# A nanobody against Variovorax SinR

The surface covered by this nanobody was formed by helix ends and their adjoining loops, with hydrophobic side chains lying among arginines and exposed backbone. The target was the HTH-type transcriptional regulator SinR from an unclassified Variovorax, possibly just one domain of it. All structures and outcomes here were computed, and none was confirmed by experiment.

Target sequence: MPATRHPTSASFTLAANLRTFRTRAGLSQEELADRAGVHRTYVSQVERQVVNPTLASVSKLADALGLPLARLLDGTTAPDSAPHRLRSGPRGWIA

Starting nanobody: QVQLQESGGGLVQPGGSLRLSCAASGSTSSLAIMGWYRQPPGKQREWVATIFARPADEYADSVKGRFAISRDNAKNTVYLQMNDLKPEDTAVYYCNAAVGSVQSWGQGTQVTVSS

A model of the two together, with the target as the first chain:
Amino acid sequence: MPATRHPTSASFTLAANLRTFRTRAGLSQEELADRAGVHRTYVSQVERQVVNPTLASVSKLADALGLPLARLLDGTTAPDSAPHRLRSGPRGWIA
Amino acid sequence: QVQLQESGGGLVQPGGSLRLSCAASGSTSSLAIMGWYRQPPGKQREWVATIFARPADEYADSVKGRFAISRDNAKNTVYLQMNDLKPEDTAVYYCNAAVGSVQSWGQGTQVTVSS
């Protein structure tokens, strides 16, 4: 039987978040894969939802992005949403 | 190889502010991702904030609205502005940089929030 993966809410969320944070970091799919110590096509496969990643591999991706695993799986992250901050404060903060 | 040096820690009263700095040196041409972690007494190291090369940053929920991460690319320096400090913010704060397949860590700077 072919190992074609059907989309789920969790796999869609991971794919979207991975693409968002990878592009914010300025990394190609292969550059992120190299940072994470995974096969050079693995990030592409995750973002296209054609693989069922293990928790271990997702943890490597999160580490390579400098984020906790829970952040990659957070269904409330919008691609262009600013982090919650004090309103109108500069990046150097309201102080 | 990237070397990281934190500074700016100290003793502060609750409600006070501190600004931590992390100066990077060595092979700094590809510093795409930098951040801050902290280790409270007797606890595991926990993530605080991450800043990406393109202007975006991410924060742990416990510090949102109080902490702000920023970077000065000309100085290869990342800052953590910490406002409205609480006793639970007491920790050793570590700077982190992910460069290629190697993560670099500073030696840490102590922040103590106490009356």
């Amino acid at each position: 039987m072919p190992a074609t993966r059907h989309p789920t809410s969790a796999s869609f969320t991971l794919a979207a978040n991975l693409r968002t944070f990878r592009t914010r970091a300025g990394l190609s799919q292969e550059e992120l894969a190299d940072r994470a110590g995974v096969h050079r096509t693995y990030v592409s496969q995750v973002e296209r939802q054609v693989v069922n990643p293990t928790l271990a591999s997702v943890s490597k991706l999160a580490d390579a992005l400098g984020l906790p695993l829970a952040r990659l799986l957070d269904g409330t992250t919008a691609p262009d949403s600013a982090p919650h901050r004090l309103r109108s404060g500069p990046r150097g903060w309201i102080a | 190889q990237v070397q990281l040096q934190e500074s700016g820690g100290g003793l502060v009263q609750p409600g006070g502010s501190l600004r931590l700095s992390c100066a990077a040196s060595g092979s700094t041409s590809s510093l795409a991702i930098m951040g801050w972690y902290r280790q409270p007494p007797g606890k595991q190291r926990e993530w605080v904030a991450t800043i990406f090369a393109r202007p975006a940053d991410e924060y742990a929920d416990s510090v949102k609205g109080r902490f702000a991460i920023s970077r000065d690319n000309a100085k290869n320096t990342v800052y953590l502005q910490m406002n409205d400090l609480k006793p639970e913010d007491t920790a050793v704060y570590y700077c982190n940089a992910a460069v290629g397949s190697v993560q670099s860590w500073g030696q840490g700077t102590q922040v103590t929030v106490s009356s």

Residues are numbered sequentially along each chain, not by an antibody scheme. Every replacement was made in the binder, on the best design so far.

## CDR1 and CDR2 around the target's Ala25

Against the starting design, Phe52→His with Asp57→Leu, both in CDR2, was predicted to make a poorer binder. Phe52 had rested against the target's Phe21, Arg24, Ala25 and Leu67, while Asp57 had no lasting contact. The mutant could not be placed reliably. A polar histidine may suit that largely hydrophobic patch badly, although the two effects could not be separated.

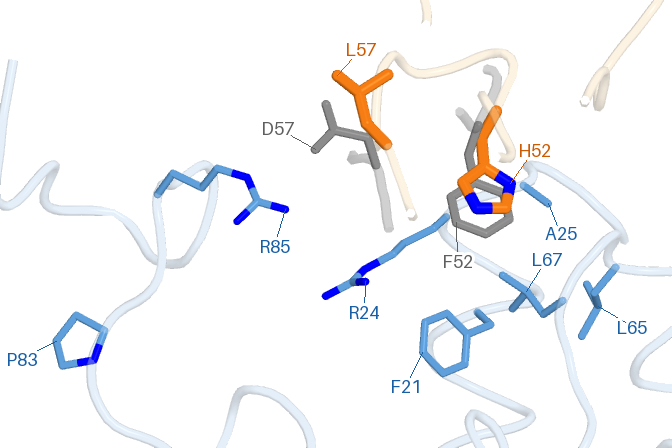
Phe52→His and Asp57→Leu with target Phe21, Arg24, Ala25 and Leu67, showing old side chains in gray, new ones in orange and target residues in blue. Each close-up shows one of several predicted models, with close polar atoms joined by dashes; a bond that most other predictions lack is treated as absent in the text.

Ile33→Asn in CDR1 with Ala53→Gly in CDR2 lowered predicted affinity. Ile33 had lain against the target's Ala25 and Leu65, and Ala53 had only grazed its Arg24 and Ala25. Again no dependable pose emerged. Losing a hydrophobic contact or making the loop more flexible could each have contributed.

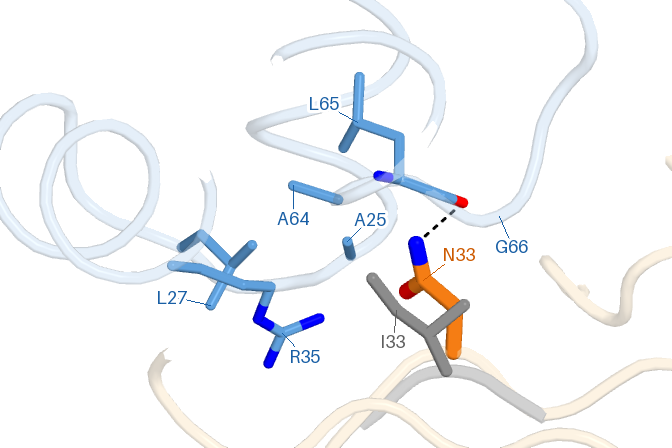
Ile33→Asn with target Ala25, Ala64 and Leu65.

With Ala32→Asn in CDR1 and Ala53→Lys in CDR2, the nanobody was predicted to bind far more tightly. Both alanines had made only glancing contacts. In a shifted pose, Asn32 hydrogen-bonded to the target's Ala25 backbone and to its Arg35, while Lys53 formed a backbone-to-backbone hydrogen bond with its Arg24. The binder's Ser101 also settled against target Arg35. The added polar contacts plausibly helped, but neither replacement could be credited alone. Both were carried forward.

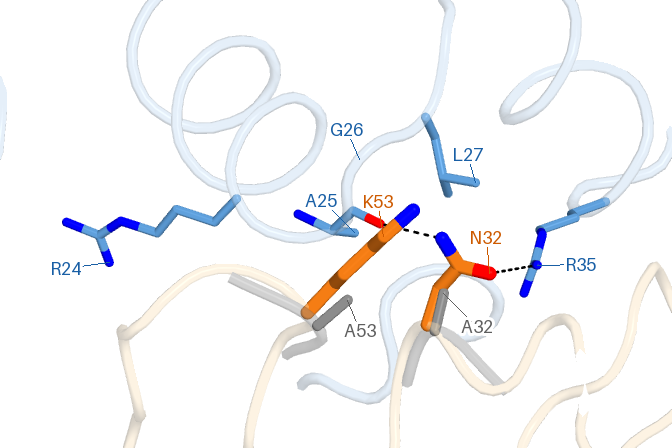
Ala32→Asn and Ala53→Lys with target Arg24, Ala25 and Arg35.

## CDR2 between the target's Arg24 and Arg71

Compared with this new best design, Tyr59→Trp was predicted to give a weaker binder. Tyr59 had made no steady contact, whereas the Trp59 backbone hydrogen-bonded to the target's Arg71. However, the pose moved and the binder's Ser101 left target Arg35, suggesting that the larger ring cost more elsewhere than the new bond returned.

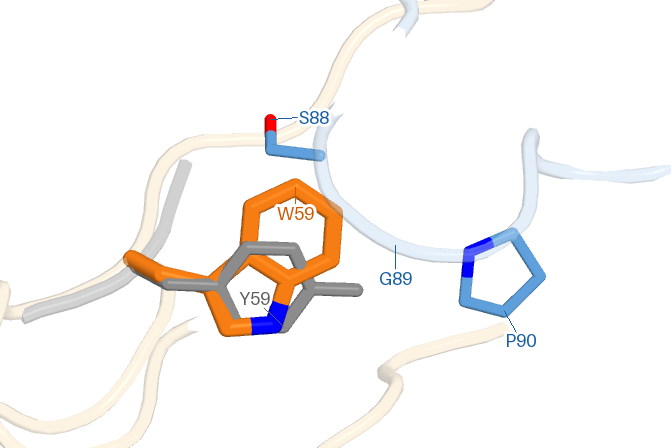
Tyr59→Trp with target Ser88, Gly89 and Pro90, the old binder overlaid on the new pose.

Arg54→Lys was roughly neutral for predicted affinity and was not kept. Lysine, like arginine, lay along the target's Arg24 and shared a backbone-to-backbone hydrogen bond with it. Either long, basic side chain appeared to serve.

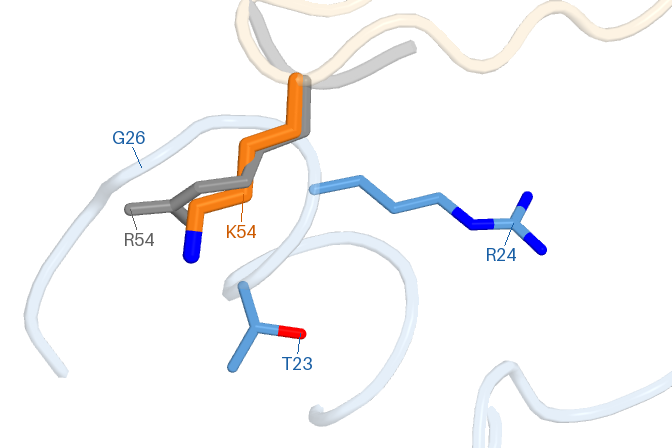
Arg54→Lys with target Thr23, Arg24 and Gly26.

The Phe52→Leu mutant was predicted to bind far more loosely. Leucine still reached the target's Arg24 and Ala25 but lost its Phe21 and Leu67. Hydrophobic character alone seemed insufficient, and the breadth of the phenyl ring was probably needed to span the patch.

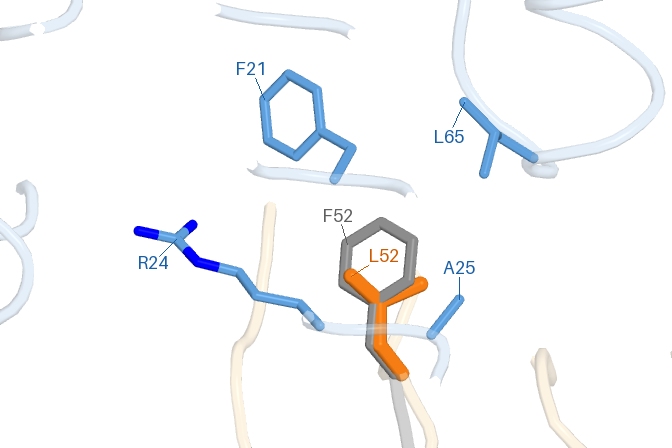
Phe52→Leu with target Phe21, Arg24, Ala25 and Leu65, the old binder overlaid on the new pose.

Phe52→Val was also predicted to make a much poorer binder than the best design so far. No trustworthy pose remained, which fitted the idea that a still shorter side chain could not cover the four target residues met by phenylalanine.

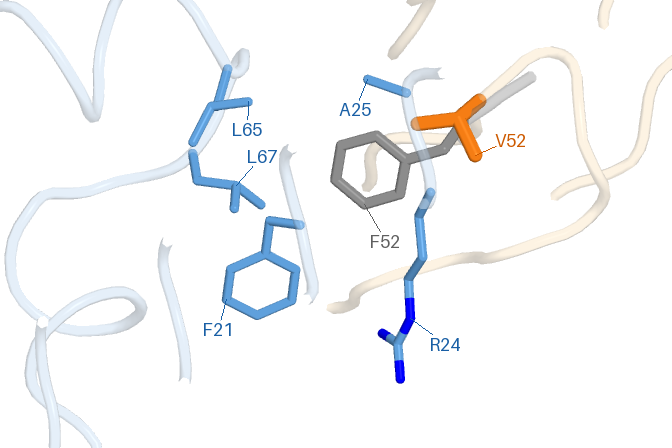
Phe52→Val overlaid on the earlier pose, with target Phe21, Arg24, Ala25 and Leu67.

Together, Ala56→Tyr and Glu58→Gly reduced modelled affinity. Tyr56 kept alanine's contact with the target's Arg24 and added hydrogen bonds to that residue and to the target's Asp80 backbone. Glu58 had formed salt bridges with target Arg24 and Arg71 and leaned on Phe21 and Leu67, and glycine did none of this. The binder's Lys53 also lost its backbone bond. These losses probably outweighed the tyrosine's gains, though neither replacement was tried alone.

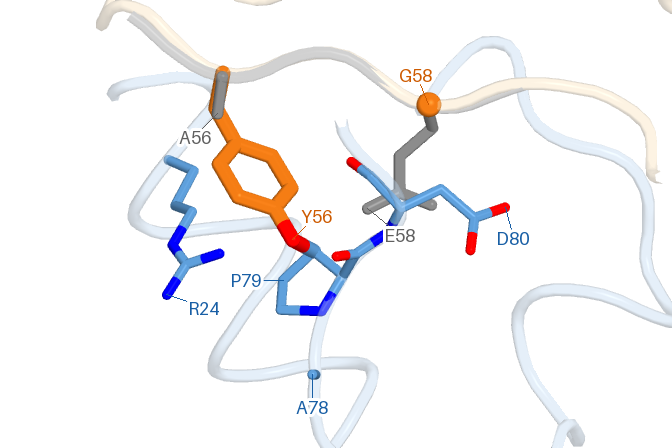
Ala56→Tyr and Glu58→Gly with target Arg24, Pro79 and Asp80, the old binder overlaid on the new pose.

## CDR3 beside the target's Asp63 and Arg35

With Ala98→Lys, binding was predicted to be far tighter. Ala98 had merely brushed the target's Arg35, whereas Lys98 hydrogen-bonded to the backbone of its Asp63, a bond that the binder's Gln103 gave up. The binder's Ala56 traded its nonpolar contact with target Arg24 for a backbone hydrogen bond, and Asn32 lost its bond to target Arg35. A long, positive side chain may suit the exposed carbonyls at a helix end, although these exchanges did not fully explain so large a gain. Lys98 was carried forward.

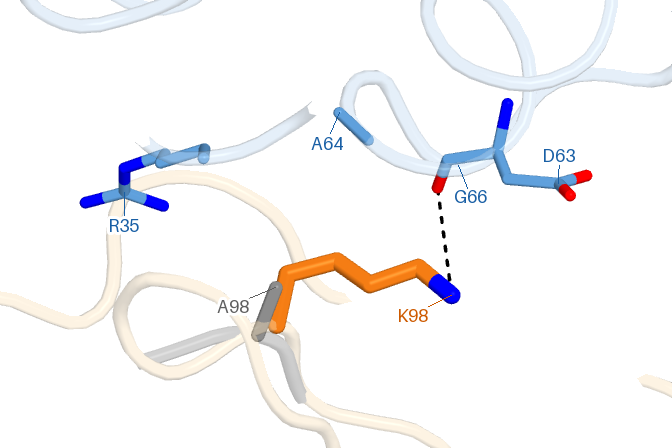
Ala98→Lys with target Arg35, Asp63, Ala64 and Gly66.

Against the design now carrying Lys98, Val99→Thr with Val102→Ala was predicted to leave a much weaker binder. Neither valine had held a steady target contact, yet the mutant had no reliable pose. The contacts offered no explanation, though a change in the shape of CDR3 was possible.

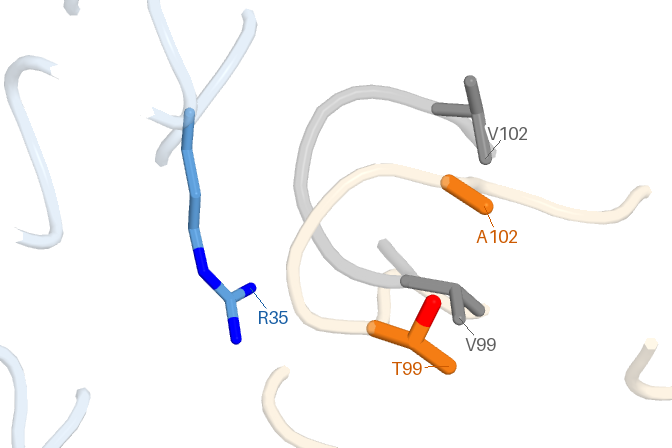
Val99→Thr and Val102→Ala overlaid on the earlier pose, with target Arg35.

## CDR1 and CDR2 along the target's backbone

Arg54→Asp sharply reduced predicted affinity. Arg54 had hydrogen-bonded to the backbone of the target's Thr23 and Arg24 and lain against Arg24, while the mutant could not be placed with confidence. Since lysine had been tolerated, a short acid probably lacked the reach or the charge to suit the carbonyls at this helix end, despite the target arginine nearby.

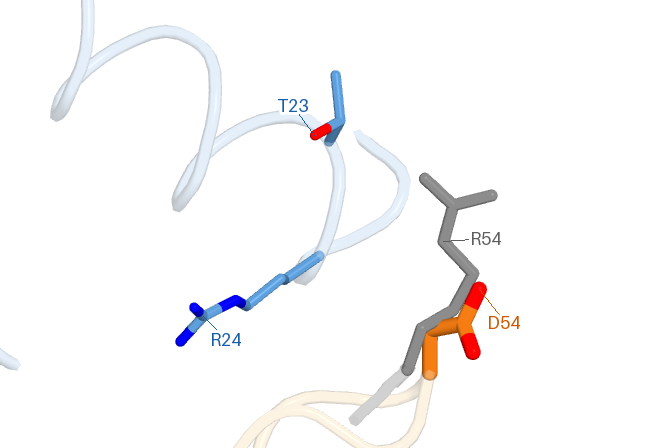
Arg54→Asp overlaid on the earlier pose, with target Thr23 and Arg24.

The Ile33→Leu mutant was expected to bind far more loosely. Leucine still met the target's Ala25 and Leu65, but the pose shifted. The binder lost hydrogen bonds from Trp47 to the target's Gly66 backbone and from Arg54 to its Thr23 backbone, along with the contact between Lys53 and target Ala25. New contacts from Ala56 to target Arg24 and from Lys98 to target Gly66 apparently did not compensate. Isoleucine's particular branching may have set how the binder seated.

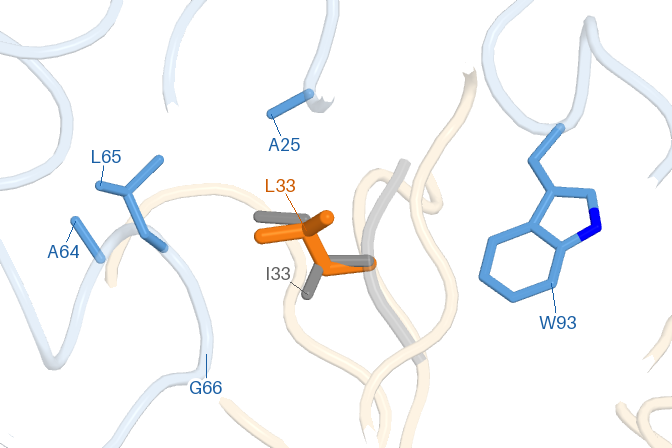
Ile33→Leu with target Ala25, Leu65 and Gly66, the old binder overlaid on the new pose.

## The hydrophobic patch and its margins

Phe52→Val with Glu58→Ser was predicted to make a far poorer binder than the best design so far. Both original side chains had covered the target's Phe21 and Leu67, and Glu58 had paired with its two arginines. No credible pose was found. Valine alone had done the same in an earlier design, so little could be inferred about the serine.

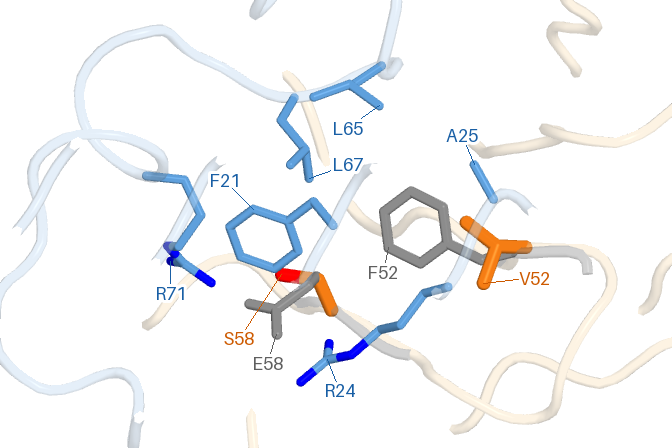
Phe52→Val and Glu58→Ser overlaid on the earlier pose, with target Phe21, Arg24, Leu67 and Arg71.

On its own, Val99→Thr left predicted affinity about the same and was not adopted. Thr99 skimmed the target's Arg35, which valine had not, and the binder's Ser101 lost its contact there. The earlier double mutant's decline therefore probably came from Val102→Ala or from the combination.

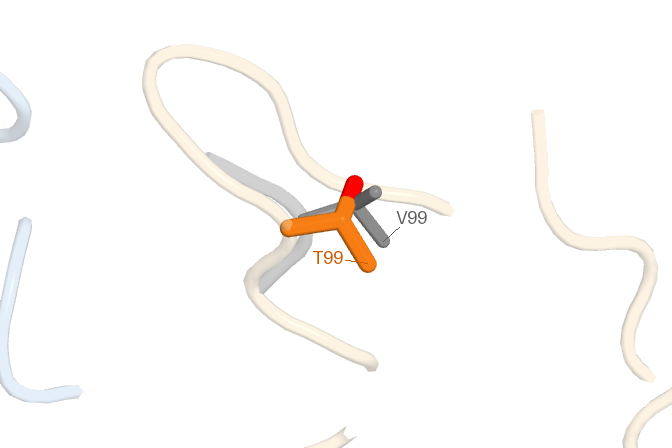
Val99→Thr, with no target residue close enough to be drawn.

With Asp57→Thr, the nanobody was predicted to bind more loosely. Neither side chain held a lasting target contact, but the neighbours changed. Lys53 left the target's Ala25, Arg54 lost its bond to target Thr23, and Ala56 exchanged its hydrogen bond to target Arg24 for a nonpolar contact. Asp57 may have helped hold CDR2 in shape.

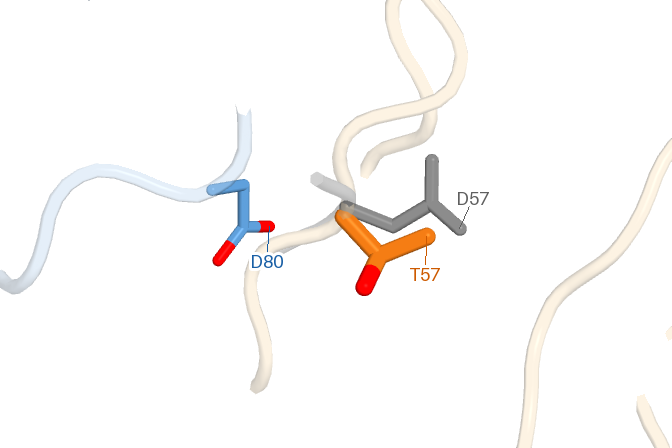
Asp57→Thr with target Asp80.

Glu58→Ser with Ser101→Thr was predicted to give a much weaker binder. Ser58 hydrogen-bonded to the target's Arg71, but both salt bridges and the contacts with its Phe21 and Leu67 were gone. The binder's Ala56 again swapped its hydrogen bond to target Arg24 for a nonpolar contact. Thr101 rested against target Arg35 as serine had, making the lost glutamate the likelier cause, though it was not isolated.

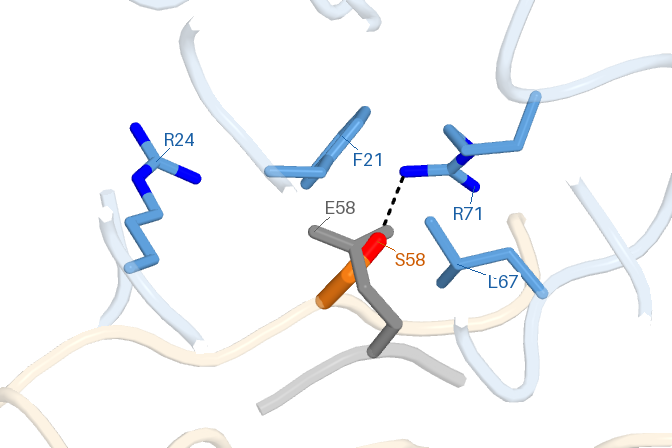
Glu58→Ser with target Phe21, Arg24, Leu67 and Arg71.

## The interface as a whole

The best design overall carried Ala32→Asn, Ala53→Lys and Ala98→Lys. It was predicted to bind far more tightly than the starting nanobody, with a confidently modelled interface.

Final nanobody: QVQLQESGGGLVQPGGSLRLSCAASGSTSSLNIMGWYRQPPGKQREWVATIFKRPADEYADSVKGRFAISRDNAKNTVYLQMNDLKPEDTAVYYCNAKVGSVQSWGQGTQVTVSS

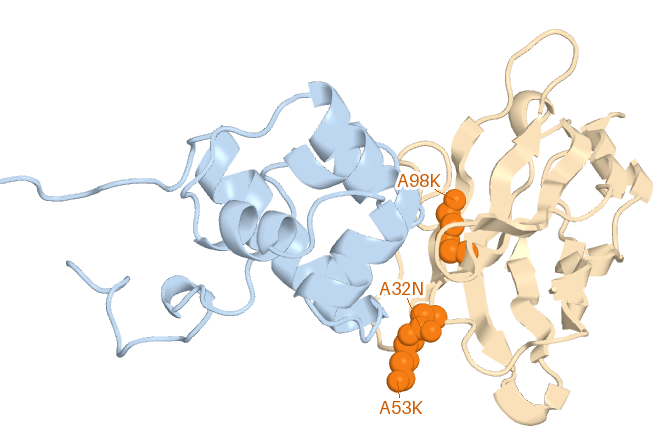
The final complex, with the target pale blue, the binder pale orange and side chains that differ from the start as orange spheres.

The predictions favored a broad, nonpolar aromatic at binder position 52 over the target's Phe21, Arg24, Ala25 and Leu67, and isoleucine at 33 against its Ala25 and Leu65. Framework Trp47 covered target Leu67 and Pro68 and, like Thr50, bonded to the target's Gly66 backbone. Glutamate at 58 appeared well suited to bridging target Arg24 and Arg71, although it was only ever replaced in pairs.

Around that core, the predictions favored hydrogen bonds to the target's backbone: Asn32 and Lys53 as a pair beside its Ala25 and Arg24, a long basic residue at 54 beside its Thr23 and Arg24, and Lys98 at its Asp63. They argued against smaller side chains at 52 or 58, leucine at 33, aspartate at 54 and tryptophan at 59. They also urged caution with Asp57 and possibly Val102, which seemed to matter without steadily touching the target.